Side-chain changes in an antibody Fv against a Chloroflexota carbonic anhydrase

Our target was a carbonic anhydrase from Chloroflexota: MAQSDTPPMNYTQALARLIEGNRRYVAMRQQYPRQTLAHRQILLEGQRPFAAVLSCSDSRVPSELIFDQGLGDLFVVRIAGHVPSPLVLGSLEFAVHSLEVPLVMVVGHSQCGAVSAVIKGETMPGHIHRLTEVLQPAVDAVRTLPGDLLDNAIRESSRMTVGYLLEQSPILRQAVEEDRIKVVPAYYSLKDGSVEVLP

Our starting binder was this antibody Fv: VH: EVQLVQSGAEVKKPGASVKVSCKASGYTADYFFIHWVRQAPGQGLEWIGGIYFHNGKTFYRRKFQGRVTMTADTSTSTVYMELSSLRSEDTAVYYCARERVFSPYYLPYWGQGTLVTVSS VL: DVQVTQSPSSLSASVGDRVTITCRSSQSLSYGDGKNYFSWYLHKPGKAPQLLIYEVSKRASGVPDRFSGSGSGTDFTLTISSLQPEDFATYYCQQYDKLLITFGQGTKVEIK

Modelled complex:
């Protein structure tokens, strides 16, 4: 694992870096950082990502691209509907405990097919139904709110996923309580490319 | 560990209102539902309604609509249930209960209960 | 509104007996996969209810394996394979339907 003389990045700095990278992406001013052969060779000594990102497997939502980051910058977990599971927990715990990332971001996105399927009440075949089961509480929590139900439910599923991670993971919860990390929900708009950190 | 601590016993007259509090602790994020369940003497458990702690959205059993109001104060980690126009049949132990996040289907966490007595 | 009917209302049993309690829902409720979110609770006077079984058949943390749940459609069963002294209590089933929670009326299990 490569060692650095610079102080570890804190979660405020990590969040700023993600948001600034996303602003470049939205403005079509990508810098395409850290993608060279030389950088790939530096990474043979190890990785030191500054953030972990849990997002949907939707092909339109690639974390490194939407945040304008390079090789080694992000620890990425992608699963349809950005839903949590024990293996998602284990992956994020590894990022926090072993790689010491200061920030975990859960990114929902507009027009999410998994959330849409829950709203429509569709019966899903095979193991796909497990995704809709996990997402149902987010739809229920916001069904009567004004506005677009799909958009509201996607935002709420990101929040509930953060809650799940902190409730089910003593490692993540203790790190938050000790102010070593933040775990934040976020929303990515397919229309304009922006990522919004949710309250 | 998740804990729910309720306010103390209350004695009320018919026609009055009661406001029971439920203080939640042991959580880090506020994305969960809290429910209220009561048990009158000699009766079974009766669900009253619930509230999503994060946004304050409420949902009530039809029987209680118009008489119950639930609120949440995330700054003090407390949920309140107010029942108005009390009758003798509202004498019961009132419990708050909390779901596991993303699992609203069952209630693993319960408060200690609050006895409300309505007597003339 | 969903109604849940529990039987029997009470029963007498001895330590070591096998006890079976049933619940019937007025509607078969499932969330796209045929599953019913049906749970069982134990309740003793002066104590808060305790979750025993969730999602029809899954035991809650710390619940002994003598407790089991089964069922489908509208019919659900709690079984205690060998009743212990601490199992004398009132048992409730519970169904969830889109934020609405409905309890059965309870089954009191008494020592014979």
């Amino acid at each position: 694992m490569a060692q650095s003389d610079t102080p570890p990045m804190n979660y405020t700095q990590a969040l700023a870096r993600l948001i600034e990278g996303n602003r470049r992406y939205v403005a079509m001013r990508q810098q395409y950082p850290r993608q060279t052969l030389a950088h790939r060779q530096i990474l043979l000594e190890g990785q030191r990502p500054f953030a972990a990102v849990l997002s949907c497997s939707d092909s339109r939502v690639p974390s490194e691209l939407i945040f304008d980051q390079g090789l080694g910058d992000l620890f990425v977990v992608r699963i349809a509907g950005h839903v949590p599971s024990p293996l998602v927990l284990g992956s994020l715990e590894f990022a926090v405990h072993s790689l010491e990332v200061p920030l975990v971001m859960v990114v929902g996105h507009s027009q999410c097919g998994a959330v849409s399927a829950v709203i429509k009440g569709e019966t899903m075949p095979g193991h796909i139904h497990r995704l809709t089961e996990v997402l149902q509480p987010a739809v229920d929590a916001v069904r009567t709110l004004p506005g677009d139900l799909l958009d509201n439910a996607i935002r709420e599923s990101s929040r509930m996923t953060v809650g799940y991670l902190l409730e089910q993971s003593p490692i993540l919860r203790q790190a938050v309580e000790e102010d070593r990390i933040k775990v934040v929900p976020a929303y990515y708009s397919l229309k304009d490319g922006s990522v919004e950190v949710l309250p | 560990e998740v804990q729910l601590v309720q306010s103390g016993a209350e004695v009320k007259k018919p026609g009055a209102s009661v406001k029971v509090s439920c203080k939640a602790s042991g959580y880090t994020a506020d994305y969960f539902f809290i429910h209220w369940v009561r048990q009158a003497p000699g009766q079974g458990l009766e669900w009253i309604g619930g509230i999503y702690f994060h946004n304050g959205k409420t949902f009530y059993r039809r029987k209680f609509q118009g008489r119950v109001t639930m609120t949440a104060d995330t700054s003090t980690s407390t949920v309140y249930m107010e029942l108005s126009s009390l009758r003798s049949e509202d004498t019961a132990v009132y419990y708050c209960a909390r779901e596991r996040v993303f699992s609203p289907y069952y209630l693993p966490y319960w408060g200690q209960g609050t006895l409300v007595t309505v007597s003339s | 509104d969903v109604q849940v009917t529990q039987s029997p209302s009470s029963l007498s049993a001895s330590v070591g007996d096998r006890v079976t309690i049933t619940c019937r829902s007025s509607q078969s409720l499932s969330y796209g996969d045929g599953k019913n979110y049906f749970s069982w609770y134990l309740h003793k006077p002066g104590k808060a209810p305790q979750l025993l079984i969730y999602e029809v058949s899954k035991r809650a943390s710390g619940v002994p394996d003598r407790f089991s749940g089964s069922g489908s459609g509208t019919d659900f069963t709690l079984t205690i394979s060998s009743l212990q002294p601490e199992d004398f209590a009132t048992y409730y089933c519970q169904q969830y339907d889109k934020l609405l929670i409905t309890f059965g009326q309870g089954t009191k299990v008494e020592i014979k």

The site was mostly helical. It offered nonpolar surface around Val134, Pro137, Met160 and Tyr164, along with the acidic Glu133, Asp140, Glu156 and Glu167. Binder residues carry HC or LC for the heavy or light chain, and residues without a prefix are the target's. Numbering is sequential along each chain.

Every structure here was predicted, and every effect was computed from the modelled interface rather than measured. Each mutant was built on, and compared with, the best design so far, which I'll call the reference.

1. Put simply, HC R98N was predicted to make this binder stick far less tightly. HC Arg98, in CDR-H3, had formed a salt bridge with Glu167, and with asparagine there the antibody could not be placed reliably. A short, neutral amide probably lacked both the reach and the charge to pair with that carboxylate.

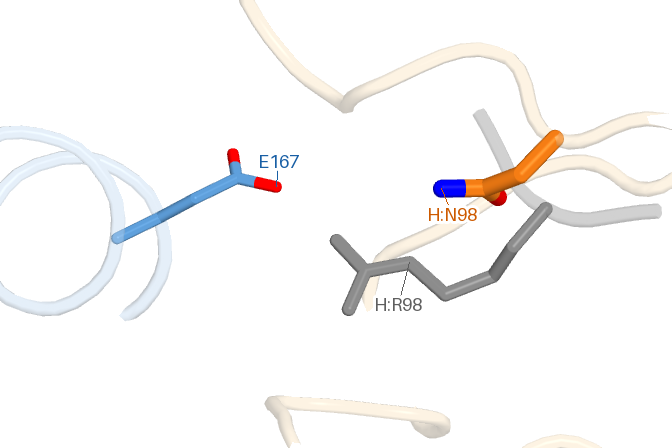
HC R98N beside target Glu167, with the old side chain in gray, the new one in orange and the target in blue. Each close-up shows one of several predicted models, with close polar atoms joined by dashes; the text follows the consensus of the predictions, so the two can differ.

2. The binder bearing HC R100P was expected to stick far worse than the reference. HC Arg100 had only grazed Glu167 and Gln168, yet the mutant gave no dependable complex. Such faint contacts hardly explained the loss. More likely proline, which restricts the backbone and removes its amide hydrogen, distorted CDR-H3.

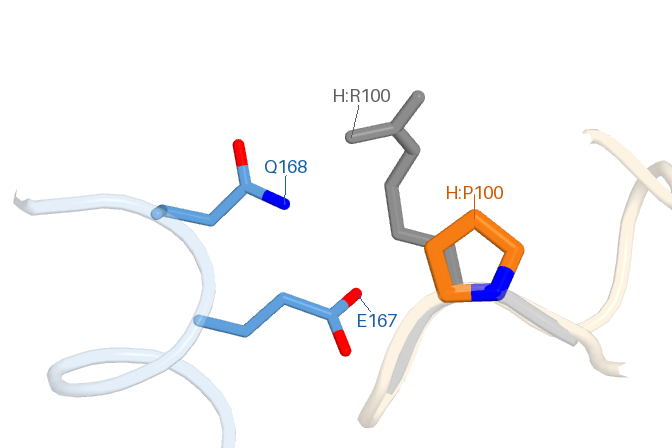
HC R100P with target Glu167 and Gln168.

3. Introduced together, HC A29Y, HC P104H and LC Y37K were an improvement for predicted binding. In CDR-H1, HC Ala29 had just brushed Gly163 and Leu166, whereas tyrosine packed against both and against Glu167, to which it also hydrogen-bonded. HC His104 kept the proline's contact with Pro137 and added a hydrogen bond to Asp140. LC Lys37 gave up the tyrosine's faint touch on Glu133. Elsewhere, HC Tyr109 gained a hydrogen bond to Glu167, and LC Lys35 lost its salt bridge with Glu133. Supplying donors to carboxylates plausibly helped, though no single change could take the credit. All three were carried forward.

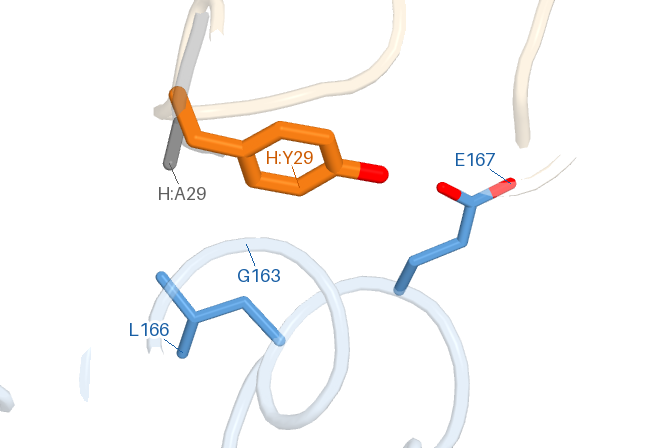
HC A29Y with target Gly163, Leu166 and Glu167.

4. In modelled binding, the HC Y31E mutant was severely impaired. HC Tyr31 had lain against Arg159, Met160 and Val162, and with glutamate no convincing arrangement emerged. Despite the nearby arginine, this patch apparently suited a broad ring better than a negative charge.

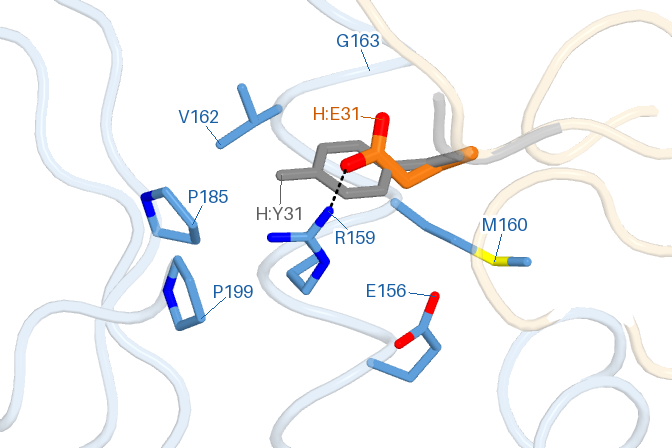
HC Y31E among target residues including Glu156, Arg159, Met160 and Val162.

5. With HC Y109E, the complex was predicted to form far less readily. The tyrosine's hydrogen bond to Glu167 vanished, and glutamate found no lasting partner. HC Tyr29 also left Glu167 for Val162 and the Val183 backbone, while HC Tyr31 bonded to the Pro199 backbone. Repulsion between the new carboxylate and Glu167 may have driven the rearrangement.

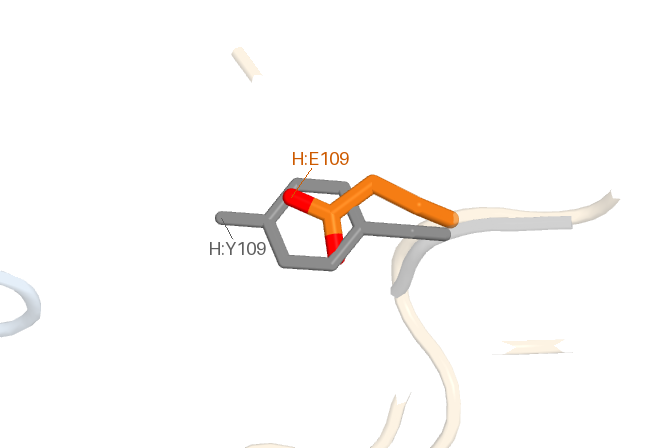
HC Y109E, with the old binder laid onto the new pose and no target residue near enough to draw.

6. HC V101T, put simply, made the modelled binder hold on much less tightly. In CDR-H3, valine had nestled against Met160, Gly163, Tyr164 and Glu167. Threonine kept the backbone hydrogen bond to Glu167 and even added another bond to it, but packed only against Tyr164, and HC Tyr29 lost hold of Glu167. The two side chains are nearly the same shape, so this spot seemed to need a methyl more than a hydroxyl.

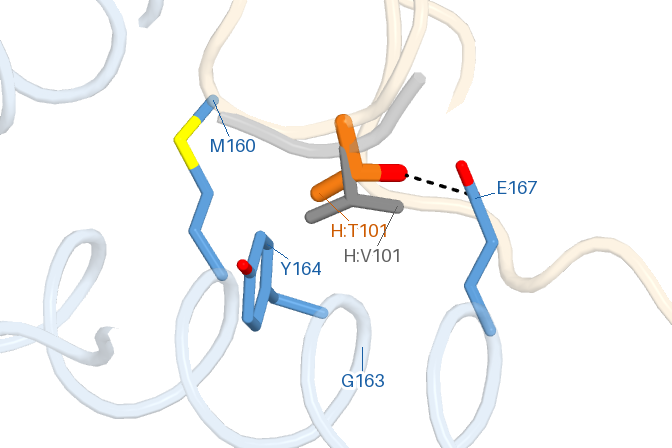
HC V101T with target Met160, Gly163, Tyr164 and Glu167.

7. The binder bearing HC H54D and HC R100F was predicted to stick far worse than the reference. HC His54 had rested on Arg159, and HC Arg100 had skimmed Glu167 and Gln168. The mutant's placement was too uncertain to read contacts from. Aspartate may have been unwelcome near Glu156, or phenylalanine may have fitted poorly, but the effects could not be separated.

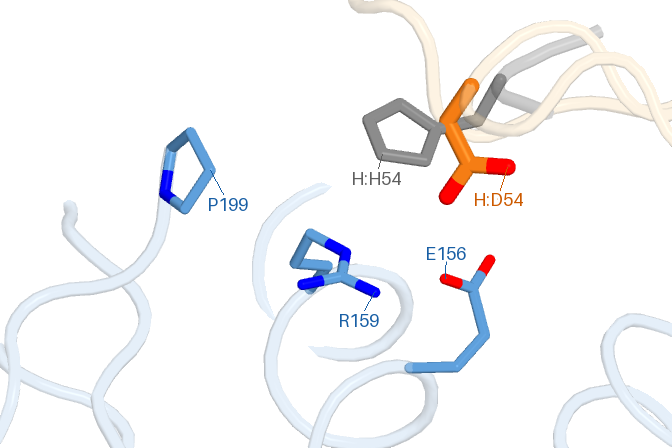
HC H54D with target Glu156, Arg159 and Pro199.

8. Introduced into this binder, HC Y31T, HC R100K and HC Y109R were a major setback for computed binding. HC Thr31 kept Arg159 and Met160 but lost Val162, HC Lys100 grazed only Gln168, and HC Arg109 did not replace the tyrosine's bond to Glu167. HC Tyr29 also slipped off Glu167, and HC Val101 off Met160. Whichever change mattered most, adding a positive charge had not secured a salt bridge.

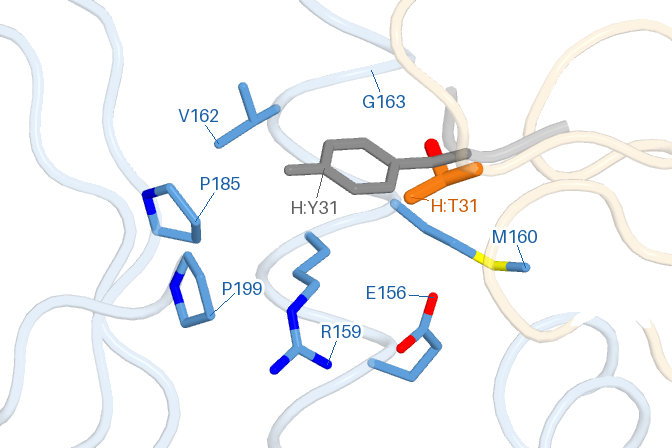
HC Y31T among target residues including Arg159, Met160 and Val162.

9. Binding-wise, the HC Y52W mutant was predicted to be greatly impaired. In CDR-H2, HC Tyr52 had fitted against Ala141, Glu156 and Met160 and hydrogen-bonded to Glu156. Tryptophan left no trustworthy model of the complex, perhaps because it is bulkier and lacks the hydroxyl.

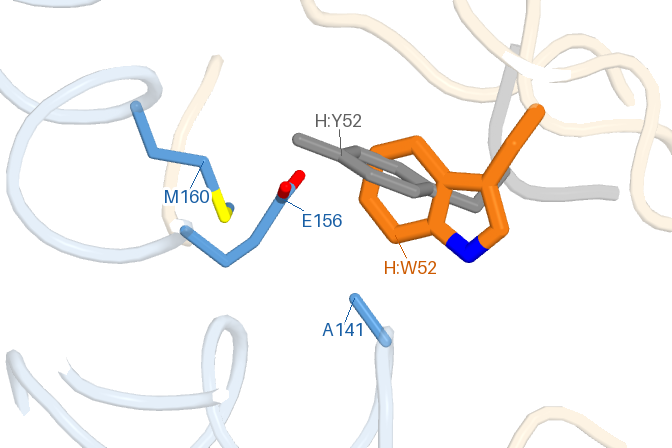
HC Y52W with target Ala141, Glu156 and Met160.

10. After HC F33W, HC F102W and LC N36R, the complex was expected to form much less readily. HC Phe33 had touched Ala141 and Met160, while HC Phe102 had sat among Pro84, Val134, Pro137, Ser157, Met160, Thr161 and Tyr164. LC Asn36 had made no consistent contact. The mutant could not be positioned with confidence. Crowding by the larger rings seemed plausible, although no change was tested alone.

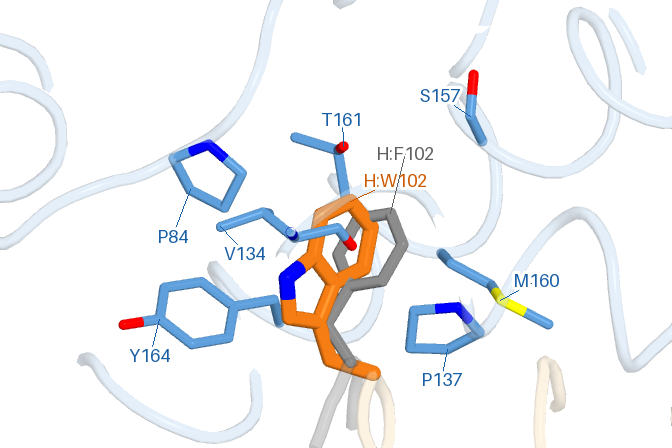
HC F102W among target residues including Pro84, Val134, Met160 and Tyr164.

11. Put simply, HC R100L with HC F102M made this binder stick more tightly in the prediction. HC Leu100 packed against Glu167, which arginine had merely brushed. HC Met102 retained Pro84, Val134, Met160, Thr161 and Tyr164 while releasing Pro137 and Ser157, and HC Tyr109 lost its bond to Glu167. The gain could have come from leucine's packing, from flexible methionine settling more comfortably into a largely nonpolar pocket, or from both. This mutant became the reference.

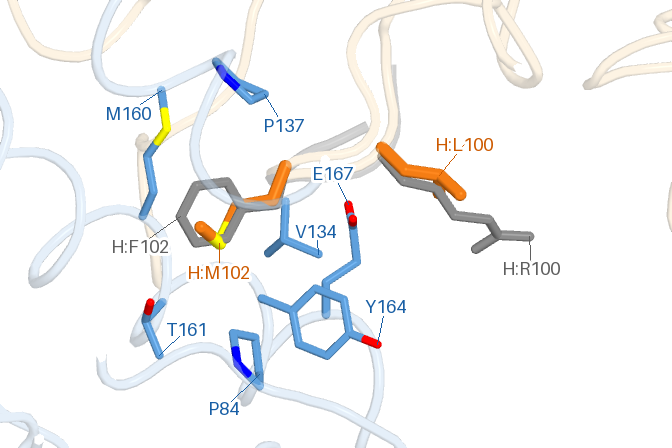
HC F102M and HC R100L with target residues including Val134, Met160, Tyr164 and Glu167.

12. The binder bearing HC H104V and LC N36L was computed to stick worse than the reference. Valine preserved the histidine's contact with Pro137 but could not hydrogen-bond to Asp140, and LC Leu36 lost the asparagine's slight touch on Glu133. HC Tyr29 again left Glu167, while LC Lys37 gained a salt bridge with Glu133. The lost hydrogen bonds may have outweighed that gain.

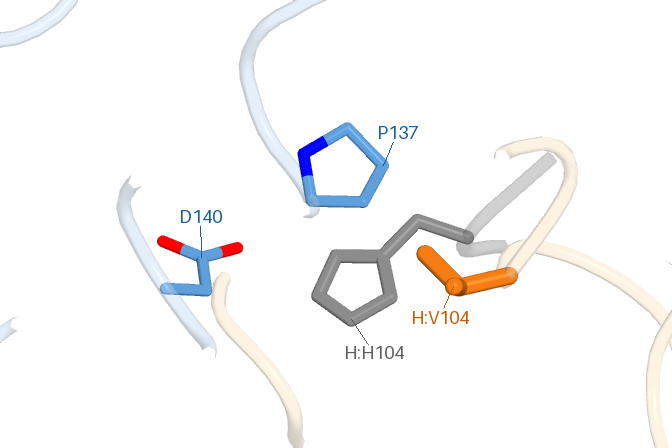
HC H104V with target Pro137 and Asp140.

13. Introduced on its own, HC K57N was an improvement for predicted binding. In CDR-H2, lysine had leaned on Thr144 and hydrogen-bonded to it. Asparagine kept a bond to Thr144, added one to the Ala141 backbone and packed against Leu145. Its compact amide apparently suited this stretch, where helix gave way to loop, and the change was carried forward.

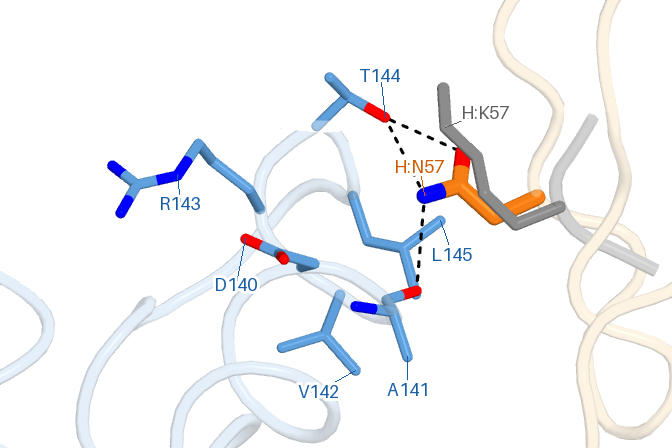
HC K57N beside the target stretch from Asp140 to Leu145.

14. As for computed binding, the mutant with HC L100Y and LC N36L was impaired. Tyrosine lay against Glu167 as leucine had, and neither residue at LC position 36 engaged the target steadily. HC Tyr29, however, traded Glu167 for Val162 and the Val183 backbone. The larger ring may have displaced it, although LC N36L had accompanied a similar shift in mutant 12.

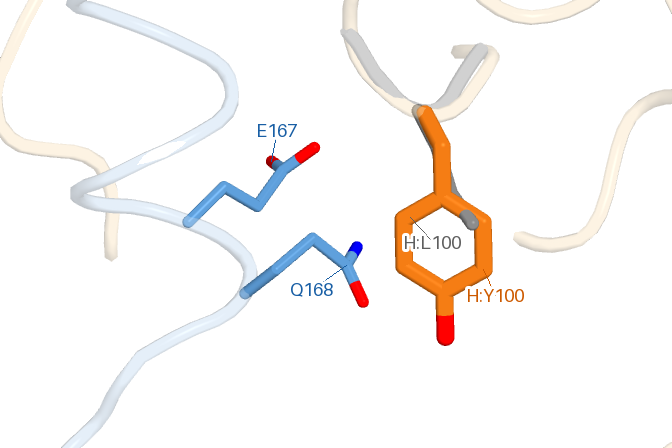
HC L100Y with target Glu167 and Gln168.

15. Once the binder underwent HC Y31S, its complex was predicted to form less readily. Tyrosine had covered Arg159, Met160 and Gly163, whereas serine reached only Met160. The hydrogen bonds from HC Tyr29 to Glu167 and HC His104 to Asp140 also disappeared, suggesting that the ring helped seat the wider interface.

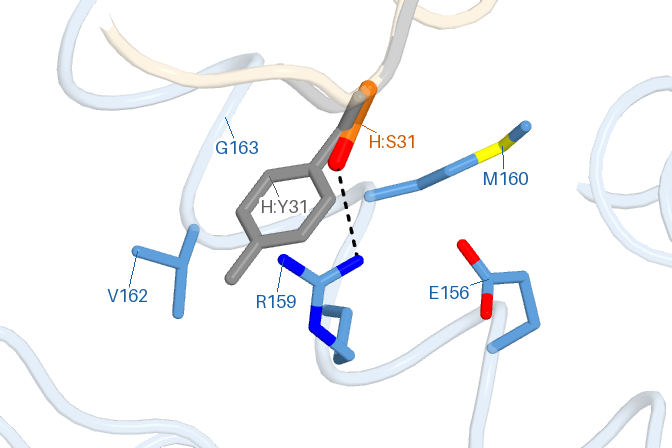
HC Y31S among target residues including Arg159, Met160 and Gly163.

16. Put simply, HC Y27N with LC S30H left the modelled binder sticking about as before. HC Tyr27 had rested against Leu166, Arg173 and Glu177, and asparagine gave up all of that. LC position 30 had no stable contact either way. That tyrosine's packing therefore seemed dispensable, and the reference stayed in place.

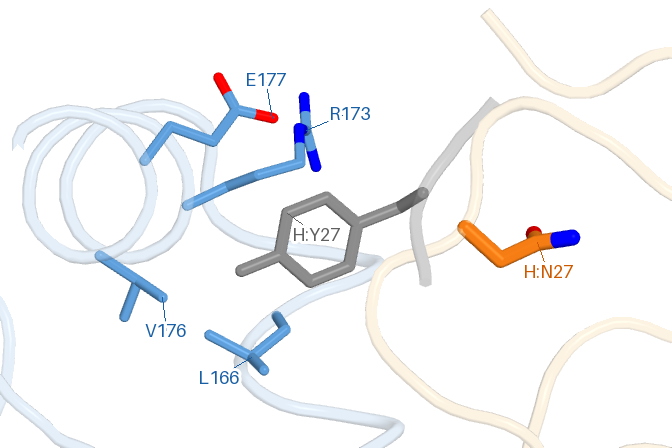
HC Y27N with target Leu166, Arg173, Val176 and Glu177.

17. The binder bearing HC L100V and HC M102V was expected to stick worse than the reference. HC Val100 only skimmed Glu167 and Gln168, while HC Val102 kept Val134, Met160 and Tyr164 but lost Pro84 and Thr161. Both positions stayed nonpolar, so shorter reach at one or both was the likely cost.

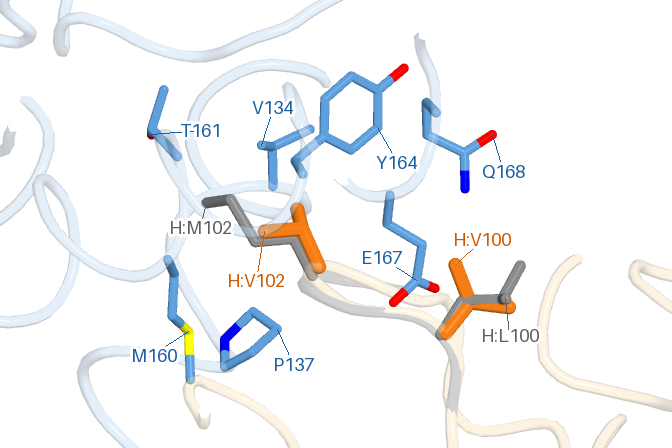
HC M102V and HC L100V with target residues including Val134, Met160, Tyr164 and Glu167.

The best design overall was mutant 13, predicted to bind far better than the start, with a confidently modelled interface. It carried HC A29Y, K57N, R100L, F102M and P104H, plus LC Y37K.

Here was its sequence: VH: EVQLVQSGAEVKKPGASVKVSCKASGYTYDYFFIHWVRQAPGQGLEWIGGIYFHNGNTFYRRKFQGRVTMTADTSTSTVYMELSSLRSEDTAVYYCARELVMSHYYLPYWGQGTLVTVSS VL: DVQVTQSPSSLSASVGDRVTITCRSSQSLSYGDGKNKFSWYLHKPGKAPQLLIYEVSKRASGVPDRFSGSGSGTDFTLTISSLQPEDFATYYCQQYDKLLITFGQGTKVEIK

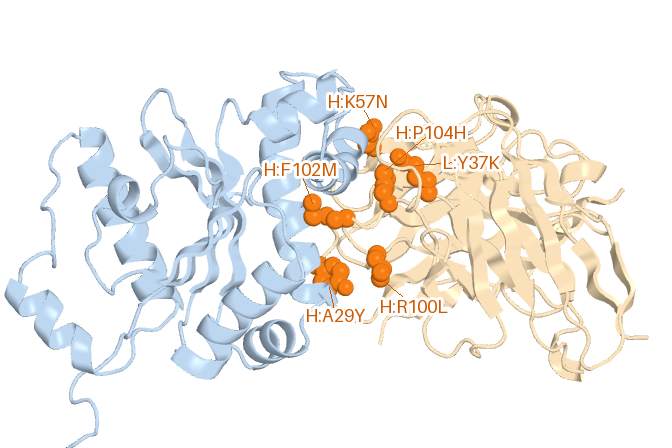
The whole final complex, with the target in pale blue, the binder in pale orange and side chains that differ from the start as orange spheres.

So what did this target want? The predictions favored an interface carried by the heavy chain, with nonpolar HC Val101 and HC Met102 against Met160 and Tyr164, and tyrosine rings at HC positions 31 and 52. Around Glu167, they favored the charge of HC Arg98, the packing of HC Leu100 and a hydrogen bond from HC Tyr29, whose loss repeatedly accompanied weaker predicted binding. They also favored a compact amide at HC position 57 and a donor for Asp140 at HC position 104. Support for the residues at HC positions 29, 100, 102 and 104 came from combined changes, so it was less certain.

The predictions argued against acidic residues at HC positions 31 and 109, proline at HC position 100 and a hydroxyl at HC position 101. They also disfavored shrinking HC Tyr31, enlarging HC Tyr52 and, more tentatively, putting anything as large as tryptophan or as short as valine at HC position 102.